Exposed hydrophobic side chains, charged groups and backbone hydrogen-bonding partners lie close together at this site on the bacterial UPF0145 protein JD79_02856. A binder had to accommodate all three across a surface made of both strands and helices. The structures and binding outcomes described here were predicted by computation, and none came from an assay.

Target sequence: MLITTTNDVPGHRVEVVLGEVFGLTVRSRHAGAQIGAAMKSLTGGELKGLTKNLEESRQEALGRLTAAAEAAGADAVLAMRFDTTEMGGTWSEVCAYGTACRLARL

Starting binder: SKKRESVLRSNALKTLSELDDVFKDIFEEVDDKKMKKTVKKYRKELKKERKEVKSKKSFSLSDLRKAMKKIRKIRGKMSKPYKKYKKEEKKKKQ

Predicted complex (target, then binder):
Amino acid sequence: MLITTTNDVPGHRVEVVLGEVFGLTVRSRHAGAQIGAAMKSLTGGELKGLTKNLEESRQEALGRLTAAAEAAGADAVLAMRFDTTEMGGTWSEVCAYGTACRLARL
Amino acid sequence: SKKRESVLRSNALKTLSELDDVFKDIFEEVDDKKMKKTVKKYRKELKKERKEVKSKKSFSLSDLRKAMKKIRKIRGKMSKPYKKYKKEEKKKKQ
Repeated sequence: MLITTTNDVPGHRVEVVLGEVFGLTVRSRHAGAQIGAAMKSLTGGELKGLTKNLEESRQEALGRLTAAAEAAGADAVLAMRFDTTEMGGTWSEVCAYGTACRLARL
Repeated sequence: SKKRESVLRSNALKTLSELDDVFKDIFEEVDDKKMKKTVKKYRKELKKERKEVKSKKSFSLSDLRKAMKKIRKIRGKMSKPYKKYKKEEKKKKQ
């Protein structure tokens, strides 16, 4: 599966547009914050916990997007972007999205 | 194939579960009876959507897109009164 932020792939053309694909994750800050706060008092663990949660959220969102594109019979996702939404420090949403398609060589 | 449909269905179910966990956290956080009622209302909408996703005989990319649209709509409906509640809570602190 080719995943790219570009609208085209050199040496290829878009043969079929299959549609928009999503990988959407939602994470509670509360669950991670309690564990991180305890670690932060000793090692700065809250910051590490928040960074790990964000990293895991992005990886999970991308994995869900990739799985959806594969299930749809795509060989590429073009114009892939991440969109992150924060809700008053209570939760975060990470959305990976793009155009699932099949490519043909020129 | 049924394997491909299971992957797509799982994507919707994972997001539904994650959002419900957030709504549970909000329920425990808020002290206001009206706000607790609002949270319960939208958790019921999530449960209804979860049942619909589980019960569909087939599950296409189009079904996943529709499910995600509904999930984000429920999130939007919850976030508006919640943001207002948090804003009023901060004013009491001043």

The 94-residue minibinder met the target through its helices 1 and 3. Each step introduced several mutations together into the parent, meaning the best design up to that point. Residues belong to the binder unless identified as the target's.

## Step 1: L8F/K86L

Within the binder, L8F/K86L increased predicted affinity, and the variant became the parent. In helix 1, L8 had rested against target A68 and A71, and F8 extended that coverage to target A72. In helix 3, L86 only grazed target T90, whereas K86 had made no stable contact. An aromatic ring plausibly suited the shallow alanine patch, although neither mutation was tested alone.

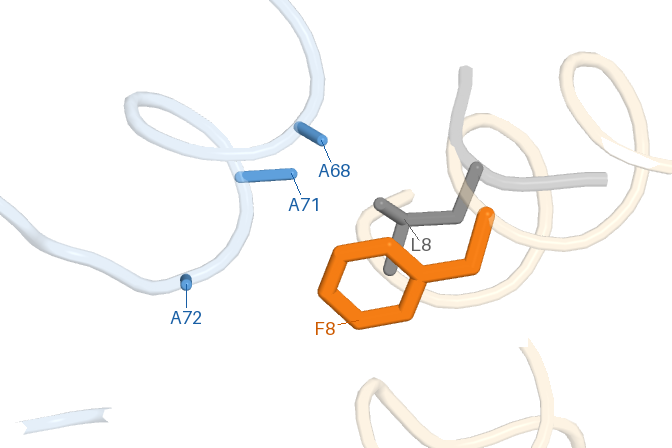
L8F beside target A68, A71 and A72, with the old side chain gray, the new one orange and target residues blue. Here and below, any dashes link polar atoms that lie close in one sampled model; only those that persist from model to model count as bonds in the text.

## Step 2: N11W/L86Y

The N11W/L86Y variant was predicted to bind far worse and was discarded. In helix 1, N11 had lain against target R64 and hydrogen-bonded to its backbone, while L86 was peripheral. Tryptophan may have been too bulky at position 11, but the variant could not be placed reliably on the target.

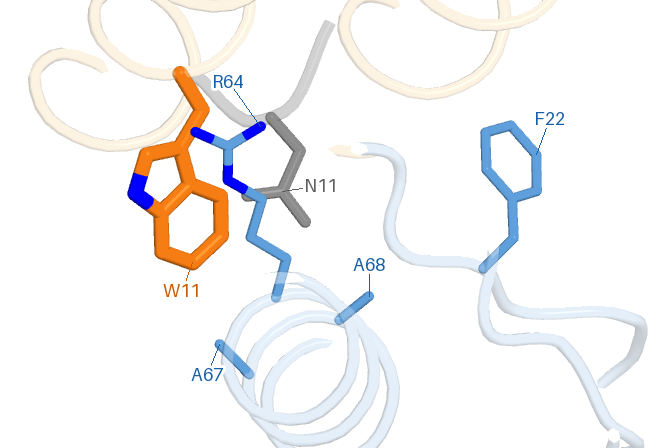
N11W with target F22, R64, A67 and A68.

## Step 3: M68I/V71 position

Introduced into helix 3, M68I/I71V was a computed improvement for binding and was carried forward. I68 preserved the methionine's contacts with target F22 and L24, and V71 settled against target L24, which I71 had only brushed. R65 also gained a hydrogen bond to the backbone of target E20. The shorter, branched side chains may have seated the helix better on these hydrophobic strand residues.

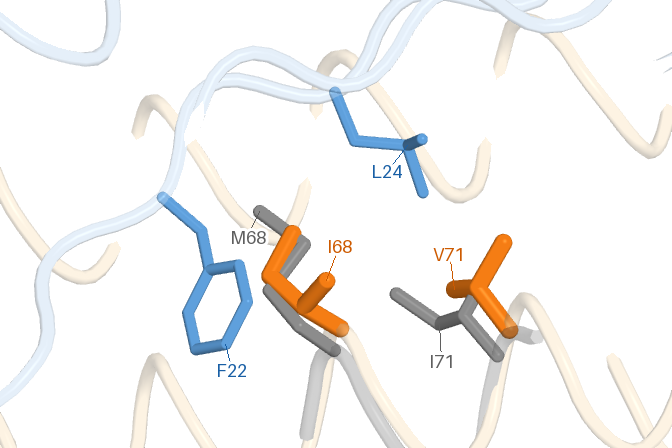
M68I/I71V with target F22 and L24.

## Step 4: T15N/I26M

The T15N/I26M change in helix 1 left predicted affinity about the same, so the parent stayed. Like threonine, N15 contacted target L24 and bonded to its backbone, but the links from positions 11 and 15 to target R64 were lost. M26 retained target W91 while releasing target T90. Those lost contacts appeared dispensable here.

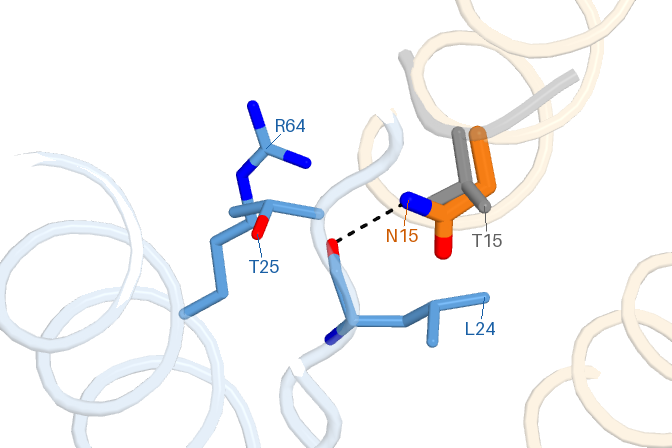
T15N with target L24, T25 and R64.

## Step 5: E18W/S79E

The E18W/S79E variant was expected to bind far worse and was dropped. In helix 1, E18 had formed a salt bridge with target R64 and a hydrogen bond to the backbone of target V26. W18 lay against target T25, E60 and R64, and N11 and T15 lost their bonds to the target backbone. The new packing, including E79 against target M87, apparently could not replace these polar interactions.

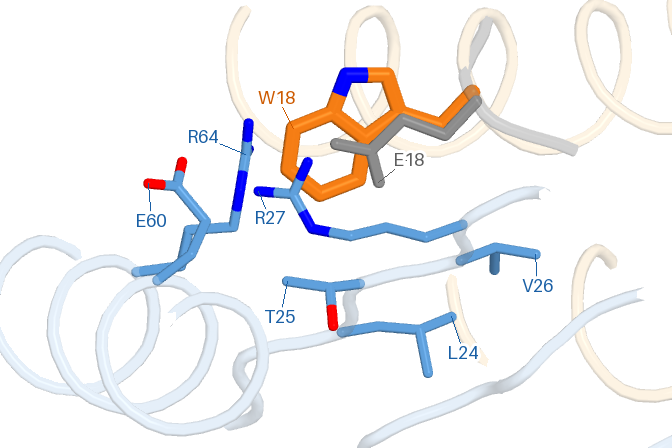
E18W with target L24, T25, V26, R27, E60 and R64.

## Step 6: E18A/E29K

E18A/E29K was a large setback for predicted binding and was not kept. A18 scarcely reached target V26 and could not pair with target R64, and T15 again lost its bond to target L24. Position 29 only skimmed target H30 with either side chain, so removal of the E18 carboxylate was the likelier cause.

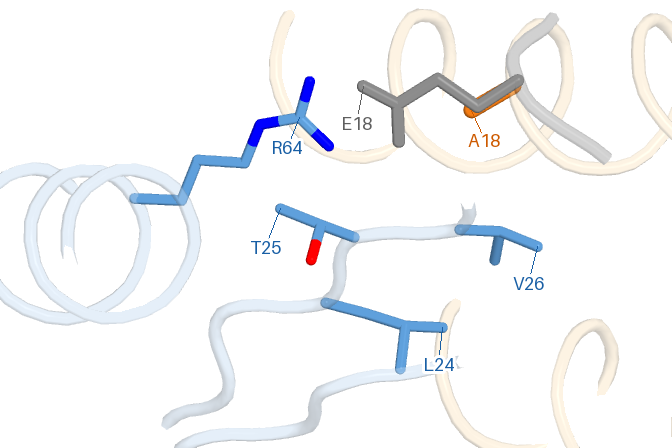
E18A with target L24, T25, V26 and R64.

## Step 7: F8L/N11R

The F8L/N11R change sharply decreased modelled affinity and was rejected. It removed the ring from the target's alanine patch and replaced the asparagine beside target R64 with a long, positive side chain. Crowding or repulsion was possible, but no dependable binding arrangement emerged to support either explanation.

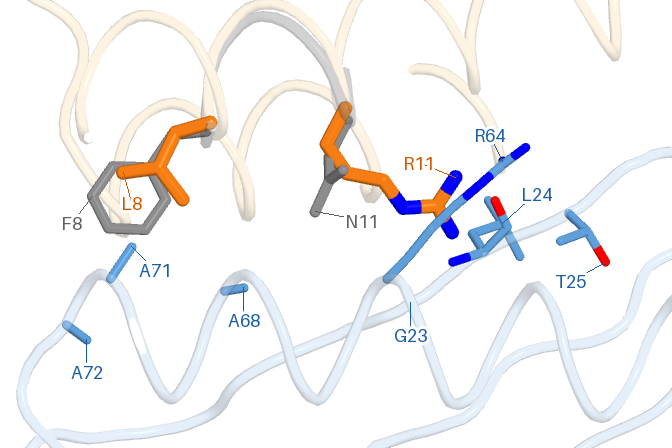
F8L/N11R laid onto the parent's pose, with target G23, L24, T25, R64, A68, A71 and A72.

## Step 8: E18H/V71N

The E18H/V71N variant was predicted to bind worse, and the parent was retained. H18 contacted target V26 and hydrogen-bonded to target T25, but the salt bridge to target R64 and the T15 bond to the target backbone disappeared. Polar N71 largely withdrew from target L24. Either mutation could have outweighed the contacts gained around target M87 and G88.

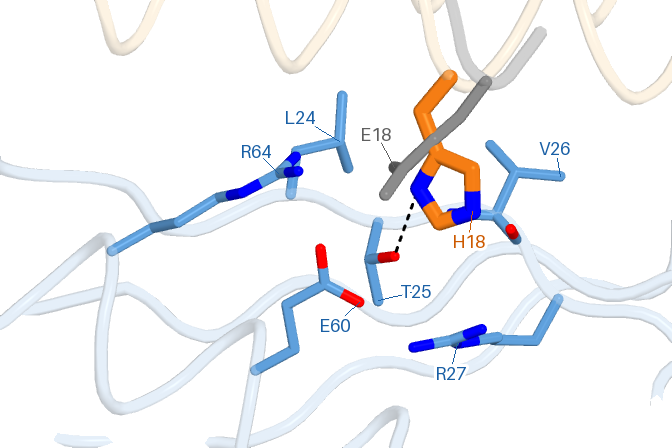
E18H with target L24, T25, V26, R27, E60 and R64.

## Step 9: R4Q/K83D

Introduced into the parent, R4Q/K83D was roughly neutral for computed binding and was not adopted. Q4 kept the arginine's contact with target A71 and added a bond to its backbone, while D83 and Y82 loosened from target M87. The effects may have cancelled, or both may have been small.

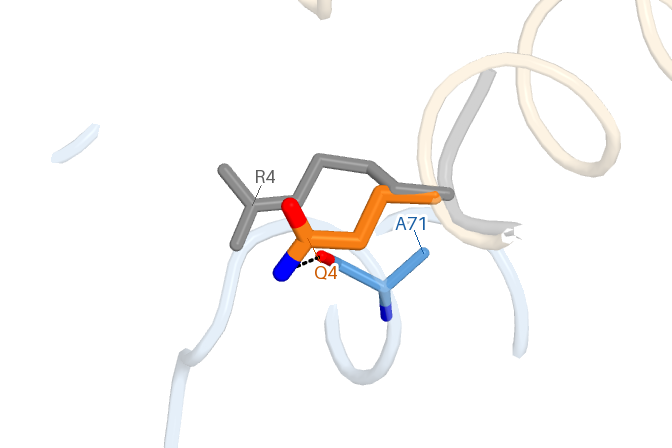
R4Q with target A71.

## Step 10: E18I/L61I/V71F/R75E

The E18I/L61I/V71F/R75E change greatly decreased predicted affinity and was discarded. I18 still met target V26 but lacked the glutamate's polar bonds, I61 loosened from target V21, and F71 lost target L24. In helix 3, E75 replaced a salt bridge to target E93 with a close pair of negative charges. Any of these losses could have contributed.

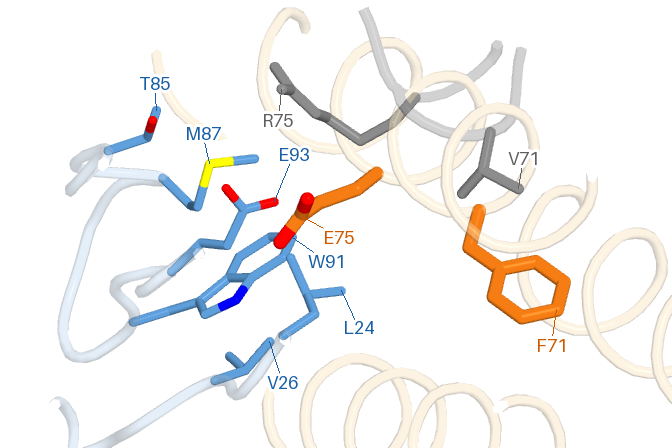
V71F/R75E with target L24, V26, T85, M87, W91 and E93.

## Step 11: K14Q/R72N

The K14Q/R72N variant was expected to bind worse and was set aside. From helix 3, R72 had lain across target L24 and C95 and formed salt bridges with target D83 and E93. The short, neutral N72 kept only a glancing contact with target L24. This loss probably outweighed the gains, which included a hydrogen bond from Q14 to target R64.

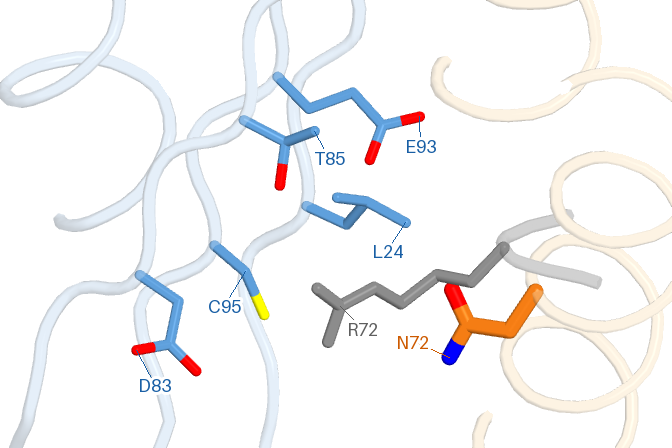
R72N with target L24, D83, T85, E93 and C95.

## Step 12: R4M/Y82S

R4M/Y82S was a major setback for modelled binding, leaving the parent in place. M4 maintained contact with target A71. Y82, in helix 3, had covered target M87 and T90 and hydrogen-bonded to the latter, whereas S82 merely brushed target W91, and the binder shifted on the target. The tyrosine may therefore have helped hold the binder's orientation.

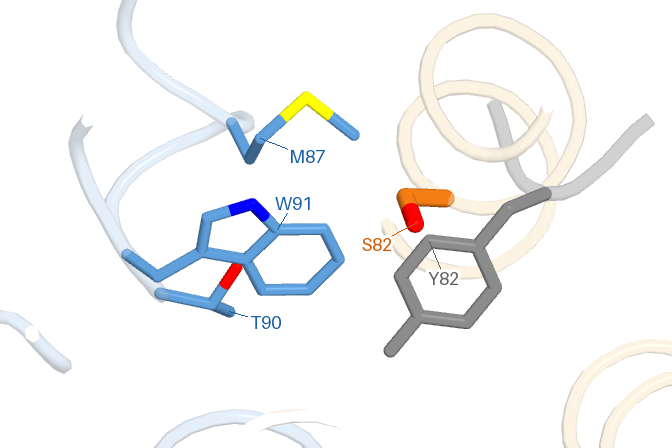
Y82S with target M87, T90 and W91.

## Step 13: T15Y/K69A/R75Y/K83W

Within the binder, T15Y/K69A/R75Y/K83W strongly decreased computed affinity and was rejected. Both tyrosines found hydrogen-bond partners, but the T15 bonds to target L24 and R64 were lost, as were the salt bridges from R75 to target E93 and from R72 to target D83. A69 gave up a marginal contact, and W83 added one with target G88. The extra aromatic bulk seemed a poor exchange for the polar pairings.

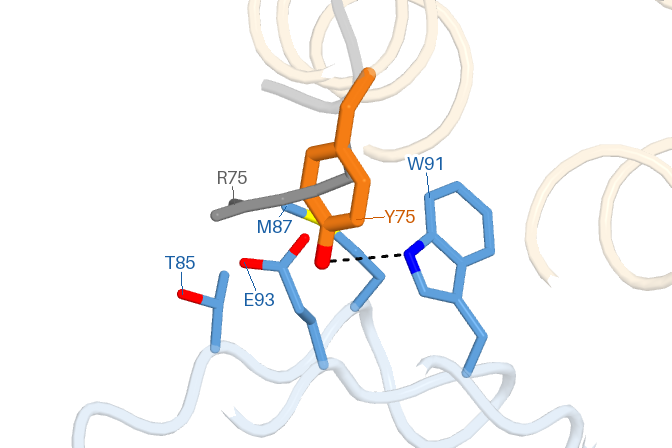
R75Y with target T85, M87, W91 and E93.

## Step 14: L19F/R65Q/R75N/S79R

The L19F/R65Q/R75N/S79R variant was predicted to bind better and became the parent. In helix 1, L19 had hardly reached target V26, but F19 spread over target L24, T25, V26 and E93. Q65 kept a bond to the backbone of target E20, N75 traded a salt bridge for hydrogen bonds to target W91 and E93, and R79 engaged target M87. F23 and M78 also closed onto target W91. Broader packing plausibly offset the release of target V26 by E18, although no single mutation could be credited.

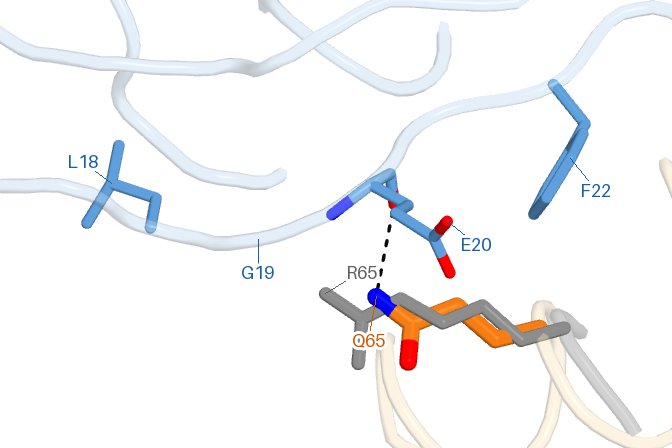
R65Q with target L18, G19, E20 and F22.

## Step 15: N11E/K14R/I68F/R72H

N11E/K14R/I68F/R72H was a severe setback for predicted binding and was dropped. H72 hydrogen-bonded to target E93 but lost the arginine's salt bridges, and both E11 and T15 lacked the parent's bonds to the target backbone. R14 remained near the like charge of target R64, and F68 still met target F22 and L24. The polar losses offered the likeliest explanation.

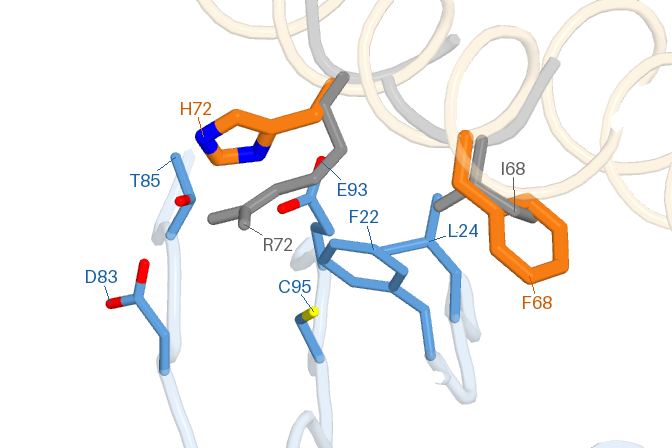
I68F/R72H with target F22, L24, D83, T85, E93 and C95.

## Step 16: E18D/N75D

The E18D/N75D change decreased expected affinity and was not kept. D18 preserved the salt bridge to target R64, but nearby T15 lost its hydrogen bonds. D75 still bonded to target W91 while placing a negative charge beside target E93. The shorter reach at position 18, repulsion at position 75, or both may have been responsible.

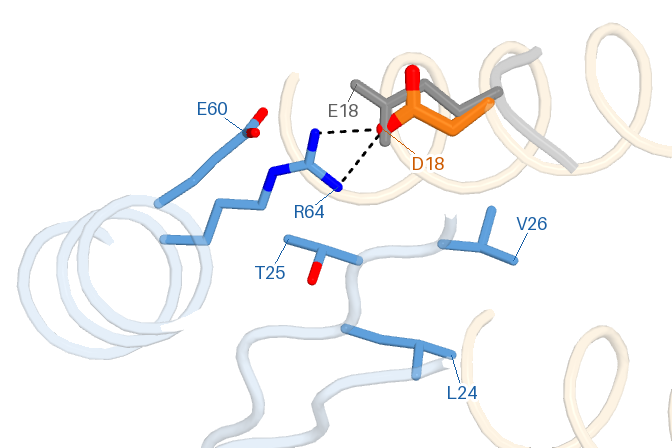
E18D with target L24, T25, V26, E60 and R64.

## Step 17: F8L/V22W/N75F/M78I

The F8L/V22W/N75F/M78I variant was predicted to bind worse and was discarded. L8 no longer reached target A72, and W22 left target V26 and S28 for target M87. F75 also met that methionine but forfeited the hydrogen bonds to target W91 and E93, while I78 and F23 lost target W91. The new contacts apparently did not repay these scattered losses.

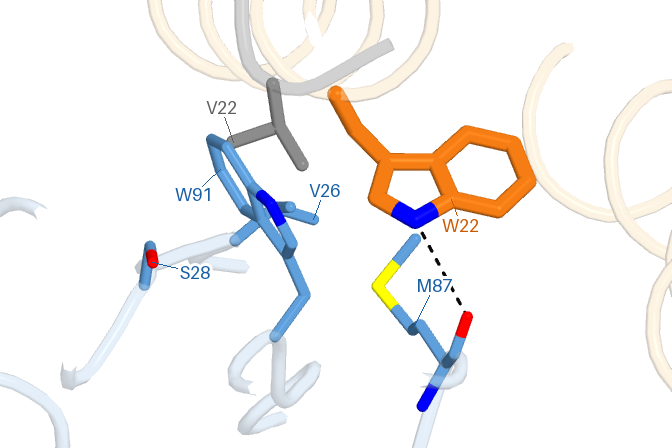
V22W with target V26, S28, M87 and W91.

## The resulting interface

The best design was the step 14 variant, which carried L8F/L19F/R65Q/M68I/I71V/R75N/S79R/K86L. It was predicted to bind far better than the starting binder, with a confidently modelled interface.

Final binder: SKKRESVFRSNALKTLSEFDDVFKDIFEEVDDKKMKKTVKKYRKELKKERKEVKSKKSFSLSDLQKAIKKVRKINGKMRKPYKKYLKEEKKKKQ

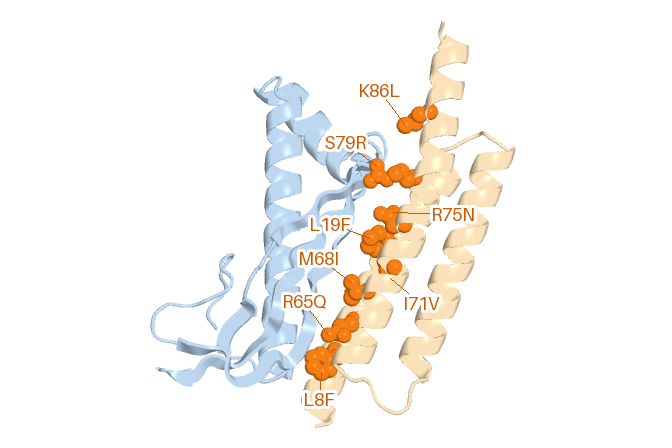
The final complex, with the target pale blue, the binder pale orange and side chains that differ from the start as orange spheres.

On helix 1, the predictions favored designs with phenylalanine at position 8, over the target's alanine patch, and at 19, over its strands. Between them lay compact polar residues at 11 and 15, bonded to the target backbone, and glutamate at 18, paired with target R64. On helix 3, they favored branched hydrophobic residues at 68 and 71 near target L24, arginine at 72 for target D83 and E93, a non-acidic hydrogen-bond donor such as asparagine at 75, and tyrosine at 82 against target M87, T90 and W91.

Because mutations came in groups, these preferences remained inferences. The predictions argued against bulky residues at 11, replacing E18 or R72, a negative charge facing target E93, and shrinking Y82. Added aromatic surface was favored where it extended hydrophobic packing while sparing the E18 and R72 salt bridges and the bond from T15 to the target backbone.